Student: A tryptophan on one helix is the most distinctive residue at this site on DndE, a bacterial DNA sulfur modification protein. Here are the target and a 64-residue minibinder.

Target: MKIPLETIRIGQQGKEQLLKLRRSTGIEHWNVLCRWAFCASIKEKTAPPPFQQKVDGGVEMTWKVFAGDQSEVYAALSWLRSQQDGFPNTVEGAANCFRAHLHRGLRFLASGKKKKSISELVVEWL

Starting binder: MSEEDEFVELIDQISSLAKNKGTAKKAVKLFKKKFLDLVKSGKKFSKDYIYYAAFALLIYDLKK

Backbone model:
Amino acid sequence: MKIPLETIRIGQQGKEQLLKLRRSTGIEHWNVLCRWAFCASIKEKTAPPPFQQKVDGGVEMTWKVFAGDQSEVYAALSWLRSQQDGFPNTVEGAANCFRAHLHRGLRFLASGKKKKSISELVVEWL
Amino acid sequence: MSEEDEFVELIDQISSLAKNKGTAKKAVKLFKKKFLDLVKSGKKFSKDYIYYAAFALLIYDLKK
Repeated sequence: MKIPLETIRIGQQGKEQLLKLRRSTGIEHWNVLCRWAFCASIKEKTAPPPFQQKVDGGVEMTWKVFAGDQSEVYAALSWLRSQQDGFPNTVEGAANCFRAHLHRGLRFLASGKKKKSISELVVEWL
Repeated sequence: MSEEDEFVELIDQISSLAKNKGTAKKAVKLFKKKFLDLVKSGKKFSKDYIYYAAFALLIYDLKK
């Protein structure tokens, strides 16, 4: 499937959430934290609210940096979930779905009750 | 056995293998290939399948 967007932008609020997560988890790299955030939102079966906020002043990375060697899988997840969540069947729809899940996931993980080590997060997912 | 059942078994194998880095890497690679092949074939996936695919990717991140 086609990658949903080439550049991922996270605003200042998202950067503050990422800094909090880096402190609580020990995960140093933004792309790893963003992958966990995206997947945490995918675990939630409800559709996320659309994300349309400004993303200036935060973190920017390419899709390739975000996904690493899993670019096709993350693209497929974004497209498949977008259709389940009621987004348009277009590249823009898949991109909006990805943004909504990324930002909901950051909020989920940055909550005070979800600060855990990588091992603890894996156990919760089992 | 259905293709969904094969995915669930593979996810279970990946979960149990989180403690063994070499075996977990092989299992994630196989899962990725099977998942992408099914996507290319036009198979529909339930939300549970999407969740399982996301979980397999997170296990891969543990091996860095």

Tutor: Every structure and change in binding we discuss is computed, not measured in the lab. Each mutant is built on the baseline, the best design so far, and compared with it. The starting binder has no reliable placement on the target.

Student: What is the expected outcome of A to E at position 54 with F to Y at position 55, in the binder's third helix?

Tutor: Probably diminished binding. The swaps add a charge and a hydroxyl, but neither design settles into a position, so no contacts explain the decline.

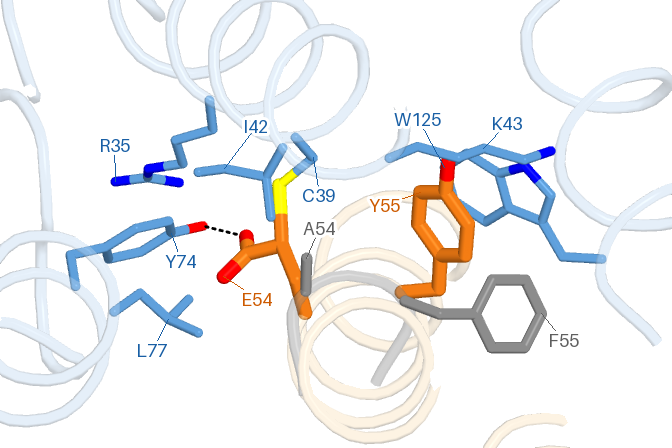
A to E at position 54 and F to Y at position 55 near target C39, I42 and K43, with old side chains gray, new ones orange and target residues blue. Dashes in these pictures mark polar contacts in a single prediction; the text goes by what most predictions agree on, which may be fewer bonds.

Student: Assume I to Y at position 50 and Y to D at position 51. Is binding predicted to drop?

Tutor: Yes, it's predicted to drop. This stretch of the third helix becomes more polar, and its placement remains uncertain.

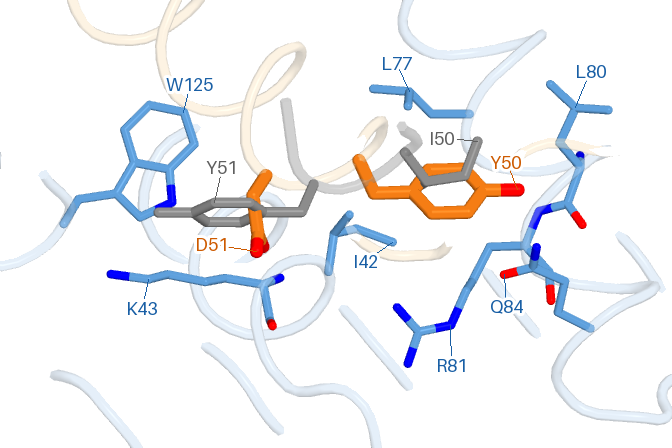
I to Y at position 50 and Y to D at position 51, with target I42, L77 and L80.

Student: Suppose we had K to N at position 47 and F to L at position 55. Would this be a poorer binder?

Tutor: Yes, a poorer one in the prediction. The same helix loses a positive charge and an aromatic ring, with no dependable interface to show why that matters.

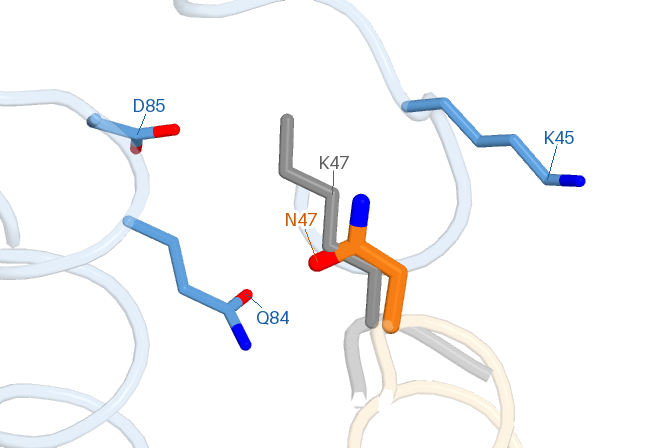
K to N at position 47, with target K45, Q84 and D85.

Student: What should we expect from L to R at position 57 with L to F at position 62?

Tutor: Probably weaker binding. One third-helix leucine becomes charged and the other aromatic, and the binder still finds no clear position. The start remains the baseline.

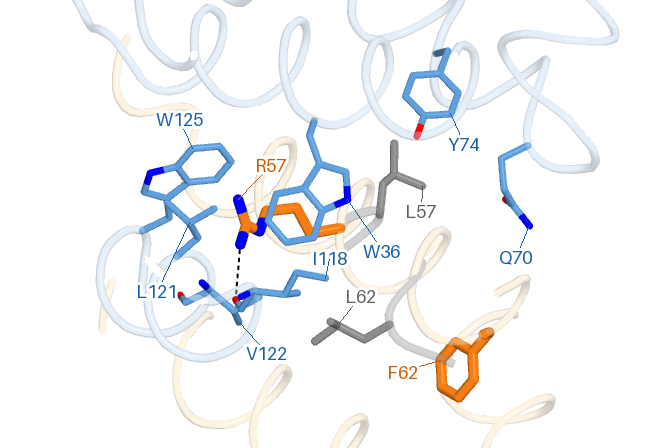
L to R at position 57 and L to F at position 62, with target W36, Y74 and V122.

Student: Take V to F at position 28 and F to E at position 55. Is binding predicted to fall?

Tutor: No, it's predicted to rise sharply, and this becomes the baseline. The binder now has a defined position. Its F28, in the second helix, rests against target Q70, and its E55 against target L126. The ring may add useful surface, or the glutamate may suit a partly exposed spot. Since they arrive together, neither can take the credit.

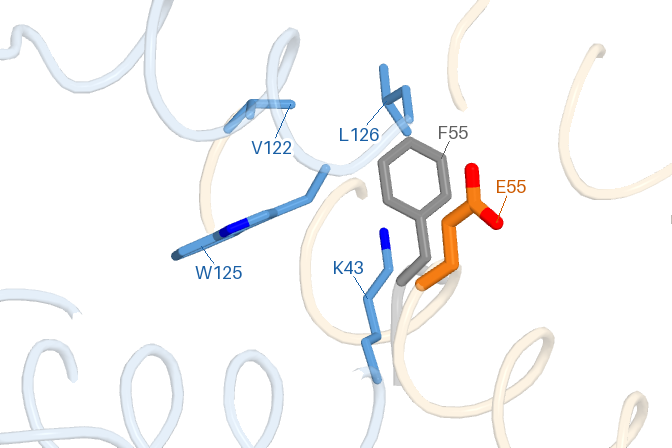
F to E at position 55, with target K43, W125 and L126.

Student: With F to L at position 28 and L to Y at position 62, would this be a poorer binder?

Tutor: Yes, a far poorer one by prediction. L28 loses the ring's contact with target Q70. Binder L62 nestles among target W36, I118 and V122, whereas tyrosine keeps only V122, suggesting a poor fit to that nonpolar patch. The salt bridge from binder K40 to target E72 also goes.

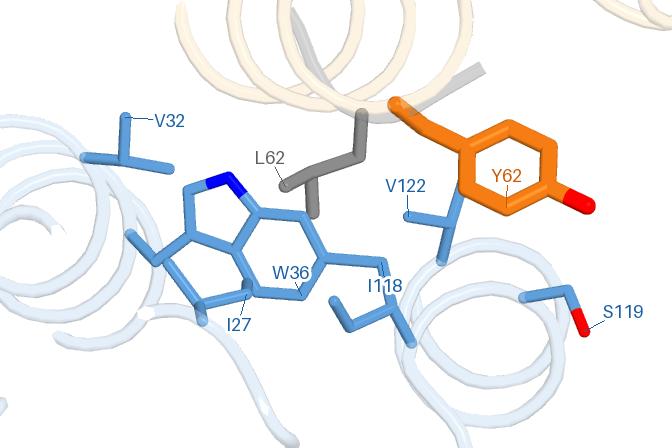
L to Y at position 62, with target W36, I118 and V122.

Student: What is the expected outcome of E to Y at position 55 with L to M at position 58?

Tutor: Probably unchanged binding, so the baseline stays. Y55 keeps target L126 and adds W125. At 58, flexible methionine keeps target W36 and trades W125 for C39 and L121. Binder I59 loses target L126, so the gains and losses may cancel.

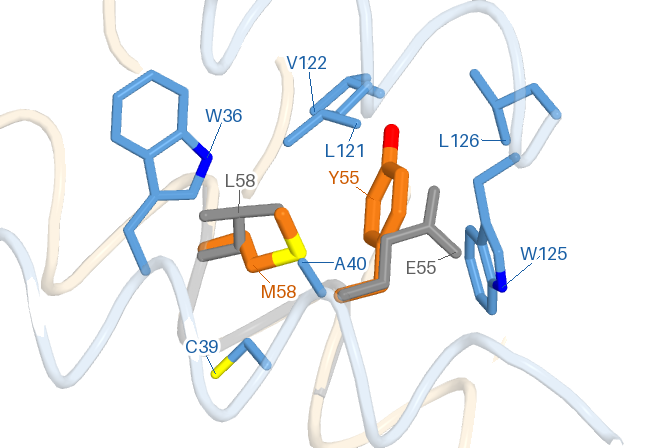
L to M at position 58 and E to Y at position 55, with target W36, W125 and L126.

Student: Assume E to K at position 55 and L to F at position 57. Does predicted binding drop?

Tutor: Yes, it drops. Binder L57 fits among target C39, Q70, V73 and Y74, but phenylalanine touches only V73, perhaps because a rigid ring cannot enter that space. K55 reverses a charge and shifts from target L126 to W125, and binder K40 loses its salt bridge.

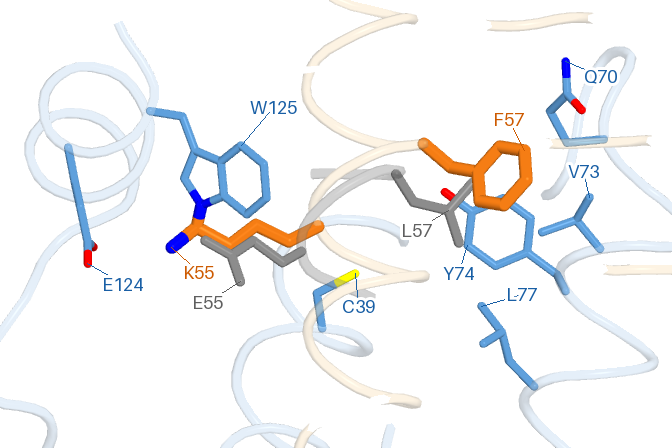
L to F at position 57 and E to K at position 55, with target V73, Y74 and W125.

Student: Would A to L at position 53 and L to Y at position 58 make a poorer binder?

Tutor: Yes, a much poorer one is predicted. Locally it looks attractive: L53 adds target V73 to L77, while Y58 hydrogen bonds to target W36 and adds C39 and L121. Yet binder K32, F35 and I50 lose their respective contacts with target D69, V73 and L77. The extra bulk may push the binder out of its seat.

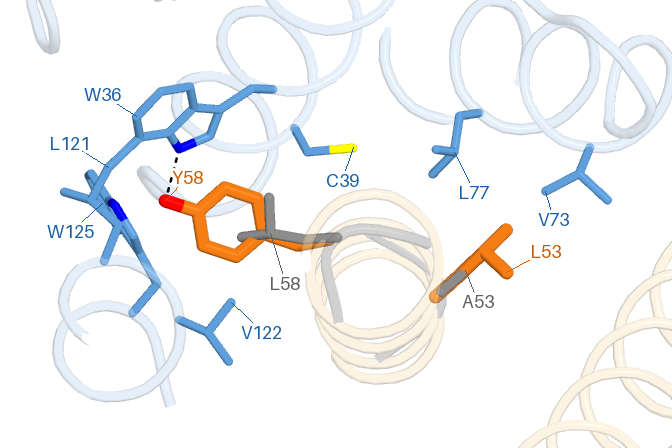
L to Y at position 58 and A to L at position 53, with target W36, C39 and L77.

Student: What is expected of E to K at position 55 with D to N at position 61?

Tutor: Probably diminished binding. Binder D61, on the third helix, forms a salt bridge with target R35. Neutral asparagine still touches R35 and hydrogen bonds to target Y74, but cannot pair charges. K55 leaves target L126 for a hydrogen bond to the W125 backbone. Both swaps remove negative charge, which may be the cost.

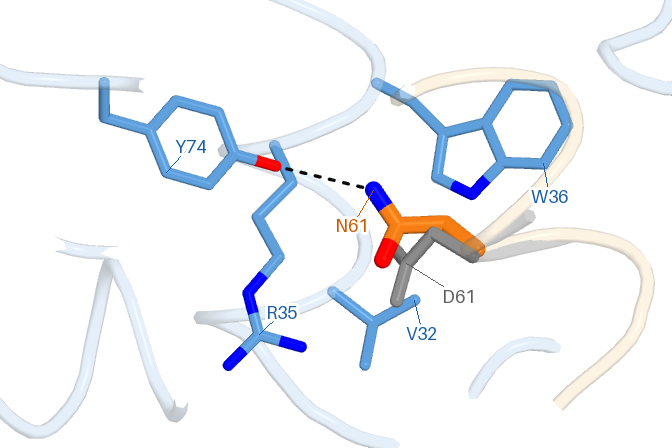
D to N at position 61, with target R35, W36 and Y74.

Student: Given I to V at position 50 and L to F at position 57, is binding predicted to drop?

Tutor: Yes, steeply. Binder I50 lies against target L77 and L80. The shorter valine loses L77, meeting L80, R81 and Q84 instead. F57 again keeps only target V73, so both swaps seem to loosen the nonpolar packing.

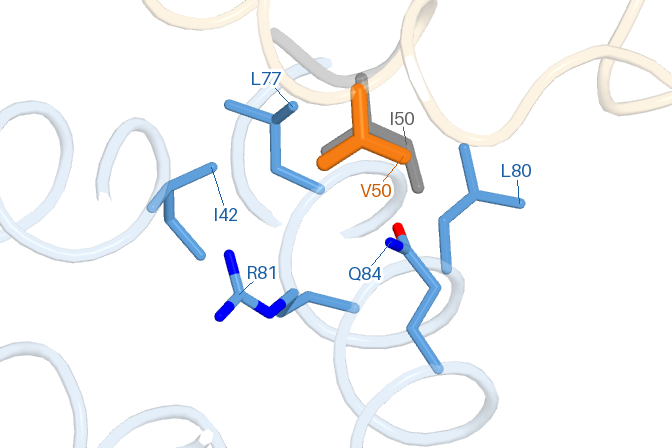
I to V at position 50, with target L77, L80 and Q84.

Student: Suppose V to F at position 39 and Y to W at position 51 were present. A poorer binder?

Tutor: Yes, predicted to be far poorer. F39, in the second helix, keeps target M1 and A76 and adds W79 and L80. W51 keeps target K43 and K45 and gains a hydrogen bond to the K43 backbone. Binder K40 loses its salt bridge, but the contacts hardly explain so large a fall.

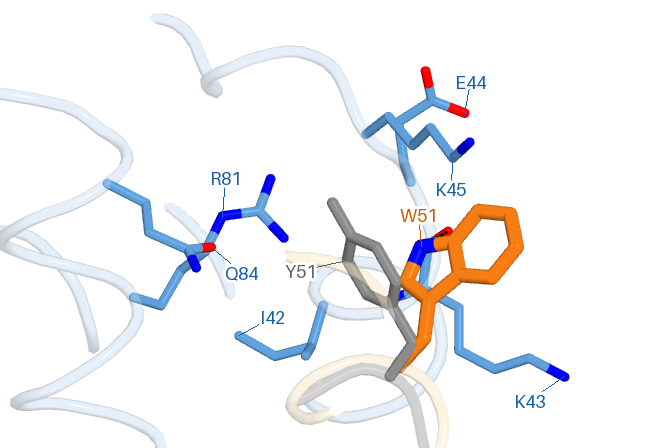
Y to W at position 51, with target I42, K43 and K45.

Student: What is the expected outcome of I to S at position 50 with D to W at position 61?

Tutor: Probably reduced binding. S50 gives up target L77 and L80 for a hydrogen bond to Q84. W61 leans on target V32 and W36 but forfeits the R35 salt bridge. Each swap seems to abandon a well-matched partner.

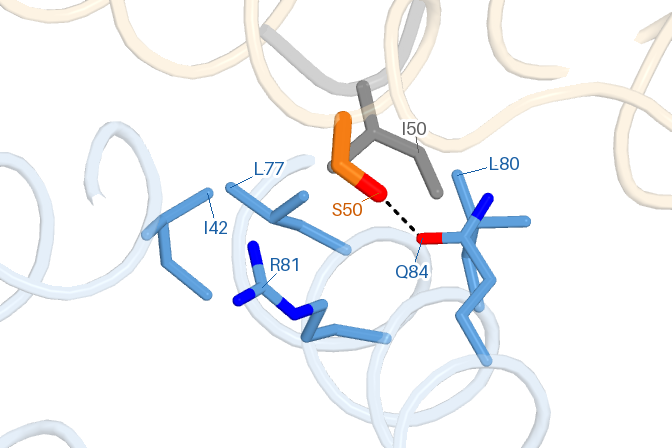
I to S at position 50, with target L77, L80 and Q84.

Student: Assume F to W at position 35 and K to Y at position 63. Is binding predicted to drop?

Tutor: No, it's predicted to stay about level, and neither swap is kept. On the binder's second helix, W35 adds target A76 and L77 to the V73 and L80 that phenylalanine covers. Y63 rests on target V122, which lysine only grazes. There seems to be room for both rings, but little reward.

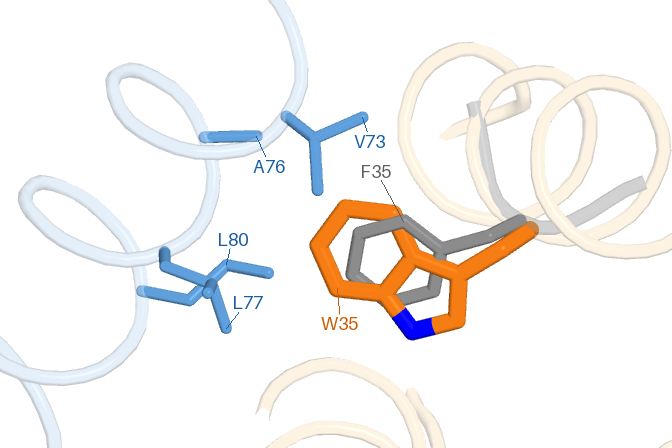
F to W at position 35, with target V73, A76, L77 and L80.

Student: With A to R at position 54 and E to P at position 55, would this be a poorer binder?

Tutor: Yes, a far poorer one in the prediction, with no reliable placement left. Binder A54 sits against target C39 and I42, where a long, charged arginine probably has no room. Proline, replacing the glutamate beside target L126, tends to break helices. Either could be responsible.

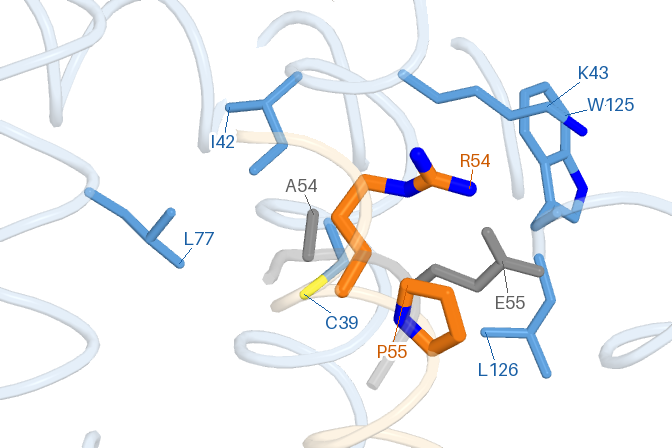
A to R at position 54 and E to P at position 55, with target C39, I42 and L126.

Student: What should we expect from F to Q at position 45 with L to V at position 58?

Tutor: Probably improved binding, making this the new baseline. F45, early in the third helix, touches target L80, while glutamine makes no lasting contact. V58 keeps target W36 and trades W125 for C39. Elsewhere, binder V39 gains target L80, binder I50 gains target I42, and the binder's K47 backbone hydrogen bonds to target Q84. Shedding bulk may let the helices settle better, though neither swap is tested alone.

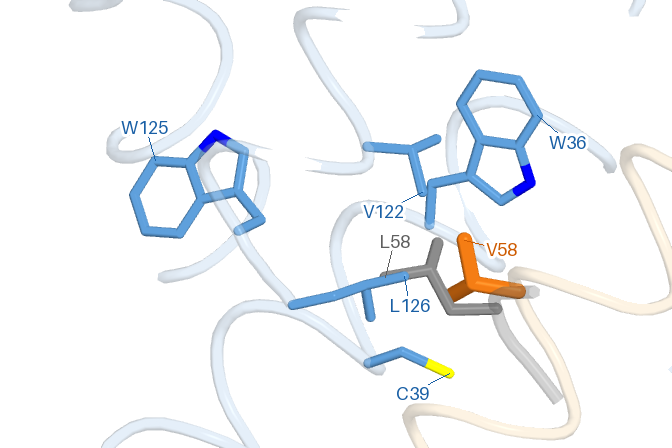
L to V at position 58, with target W36, C39 and W125.

Student: Take Y to D at position 51 and Y to K at position 60. Is binding predicted to fall?

Tutor: Yes, it's predicted to fall. Binder Y51 spreads over target I42, K43 and K45, while aspartate only brushes the first two. A negative charge near lysines sounds promising, but the ring's broad surface may matter more. Y60 has no stable target contact, and K60 merely skims target Q70.

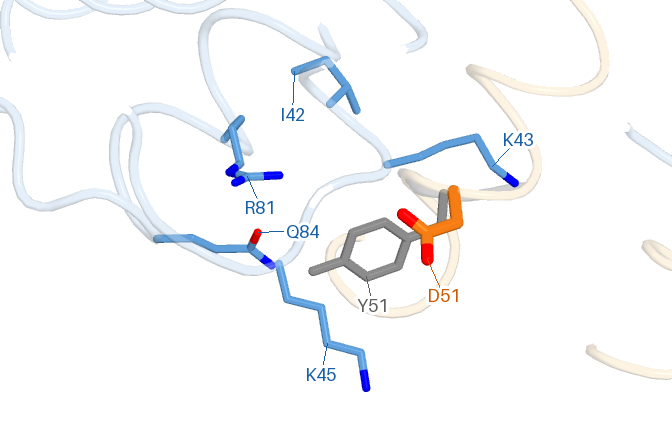
Y to D at position 51, with target I42, K43 and K45.

Student: Suppose this baseline had I to Y at position 50 and Y to D at position 51. Would it be a poorer binder?

Tutor: Yes, a much poorer one is predicted. Y50 loses target I42 and L77, lying instead along L80, R81 and Q84, and D51 keeps only target K43. The binder's K47 backbone bond also disappears. Tyrosine may be too large for the isoleucine's niche.

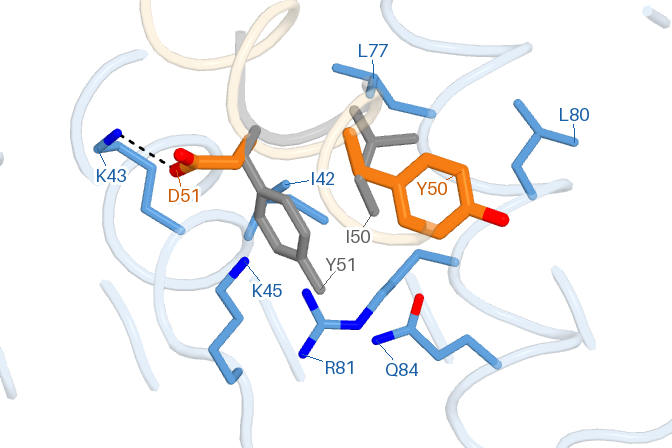
I to Y at position 50 and Y to D at position 51, with target I42, K43, L77 and L80.

Student: What is the expected outcome of I to F at position 50 with A to S at position 54?

Tutor: Probably greatly diminished binding. F50 keeps target L77, L80 and R81 but exchanges I42 for Q84. Polar S54 keeps target C39 and loses I42 and K43. Binder Y51 leaves target I42 too, so losing hold of that residue is a plausible cause.

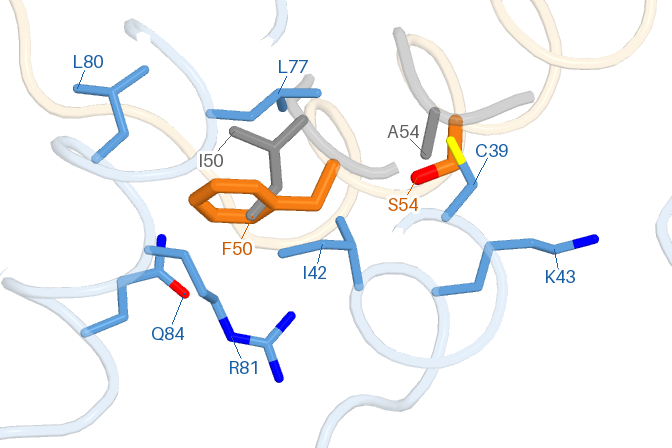
I to F at position 50 and A to S at position 54, with target C39, I42 and L77.

Student: Which design is best overall, and what does this target want?

Tutor: The best carries V to F at position 28, F to Q at position 45, F to E at position 55 and L to V at position 58. It is predicted to bind far better than the start, with a confidently modelled interface.

Final binder: MSEEDEFVELIDQISSLAKNKGTAKKAFKLFKKKFLDLVKSGKKQSKDYIYYAAEALVIYDLKK

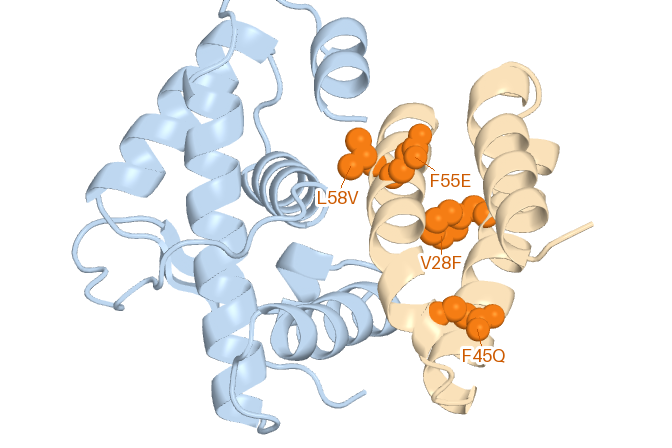
The whole final complex, with the target pale blue, the binder pale orange and the side chains that differ from the start as orange spheres.

Tutor: Because the swaps come in pairs, preferences at single positions are inferences. The predictions favor modest nonpolar side chains along the binder's third helix: I50 against target I42, L77 and L80, tiny A54 against C39 and I42, L57 by V73 and Y74, V58 against W36 and C39, and L62 among W36, I118 and V122. Binder Y51 supplies a broad ring over target I42, K43 and K45.

Acidic groups suit the nearby positive charges: in the final model, binder D61 pairs with target R35, and binder E55 with target K43, although tyrosine seems tolerated at 55. From the second helix, binder F28 and K32 meet target Q70, while binder F35, L36 and V39 cover the surface around target V73 and A76.

The predictions argue against rings at binder positions 50, 57, 58 and 62, shrinking I50, enlarging A54, replacing Y51, removing the charge at 61, and lysine or proline at 55. They favor a close overall fit over extra contacts from larger side chains.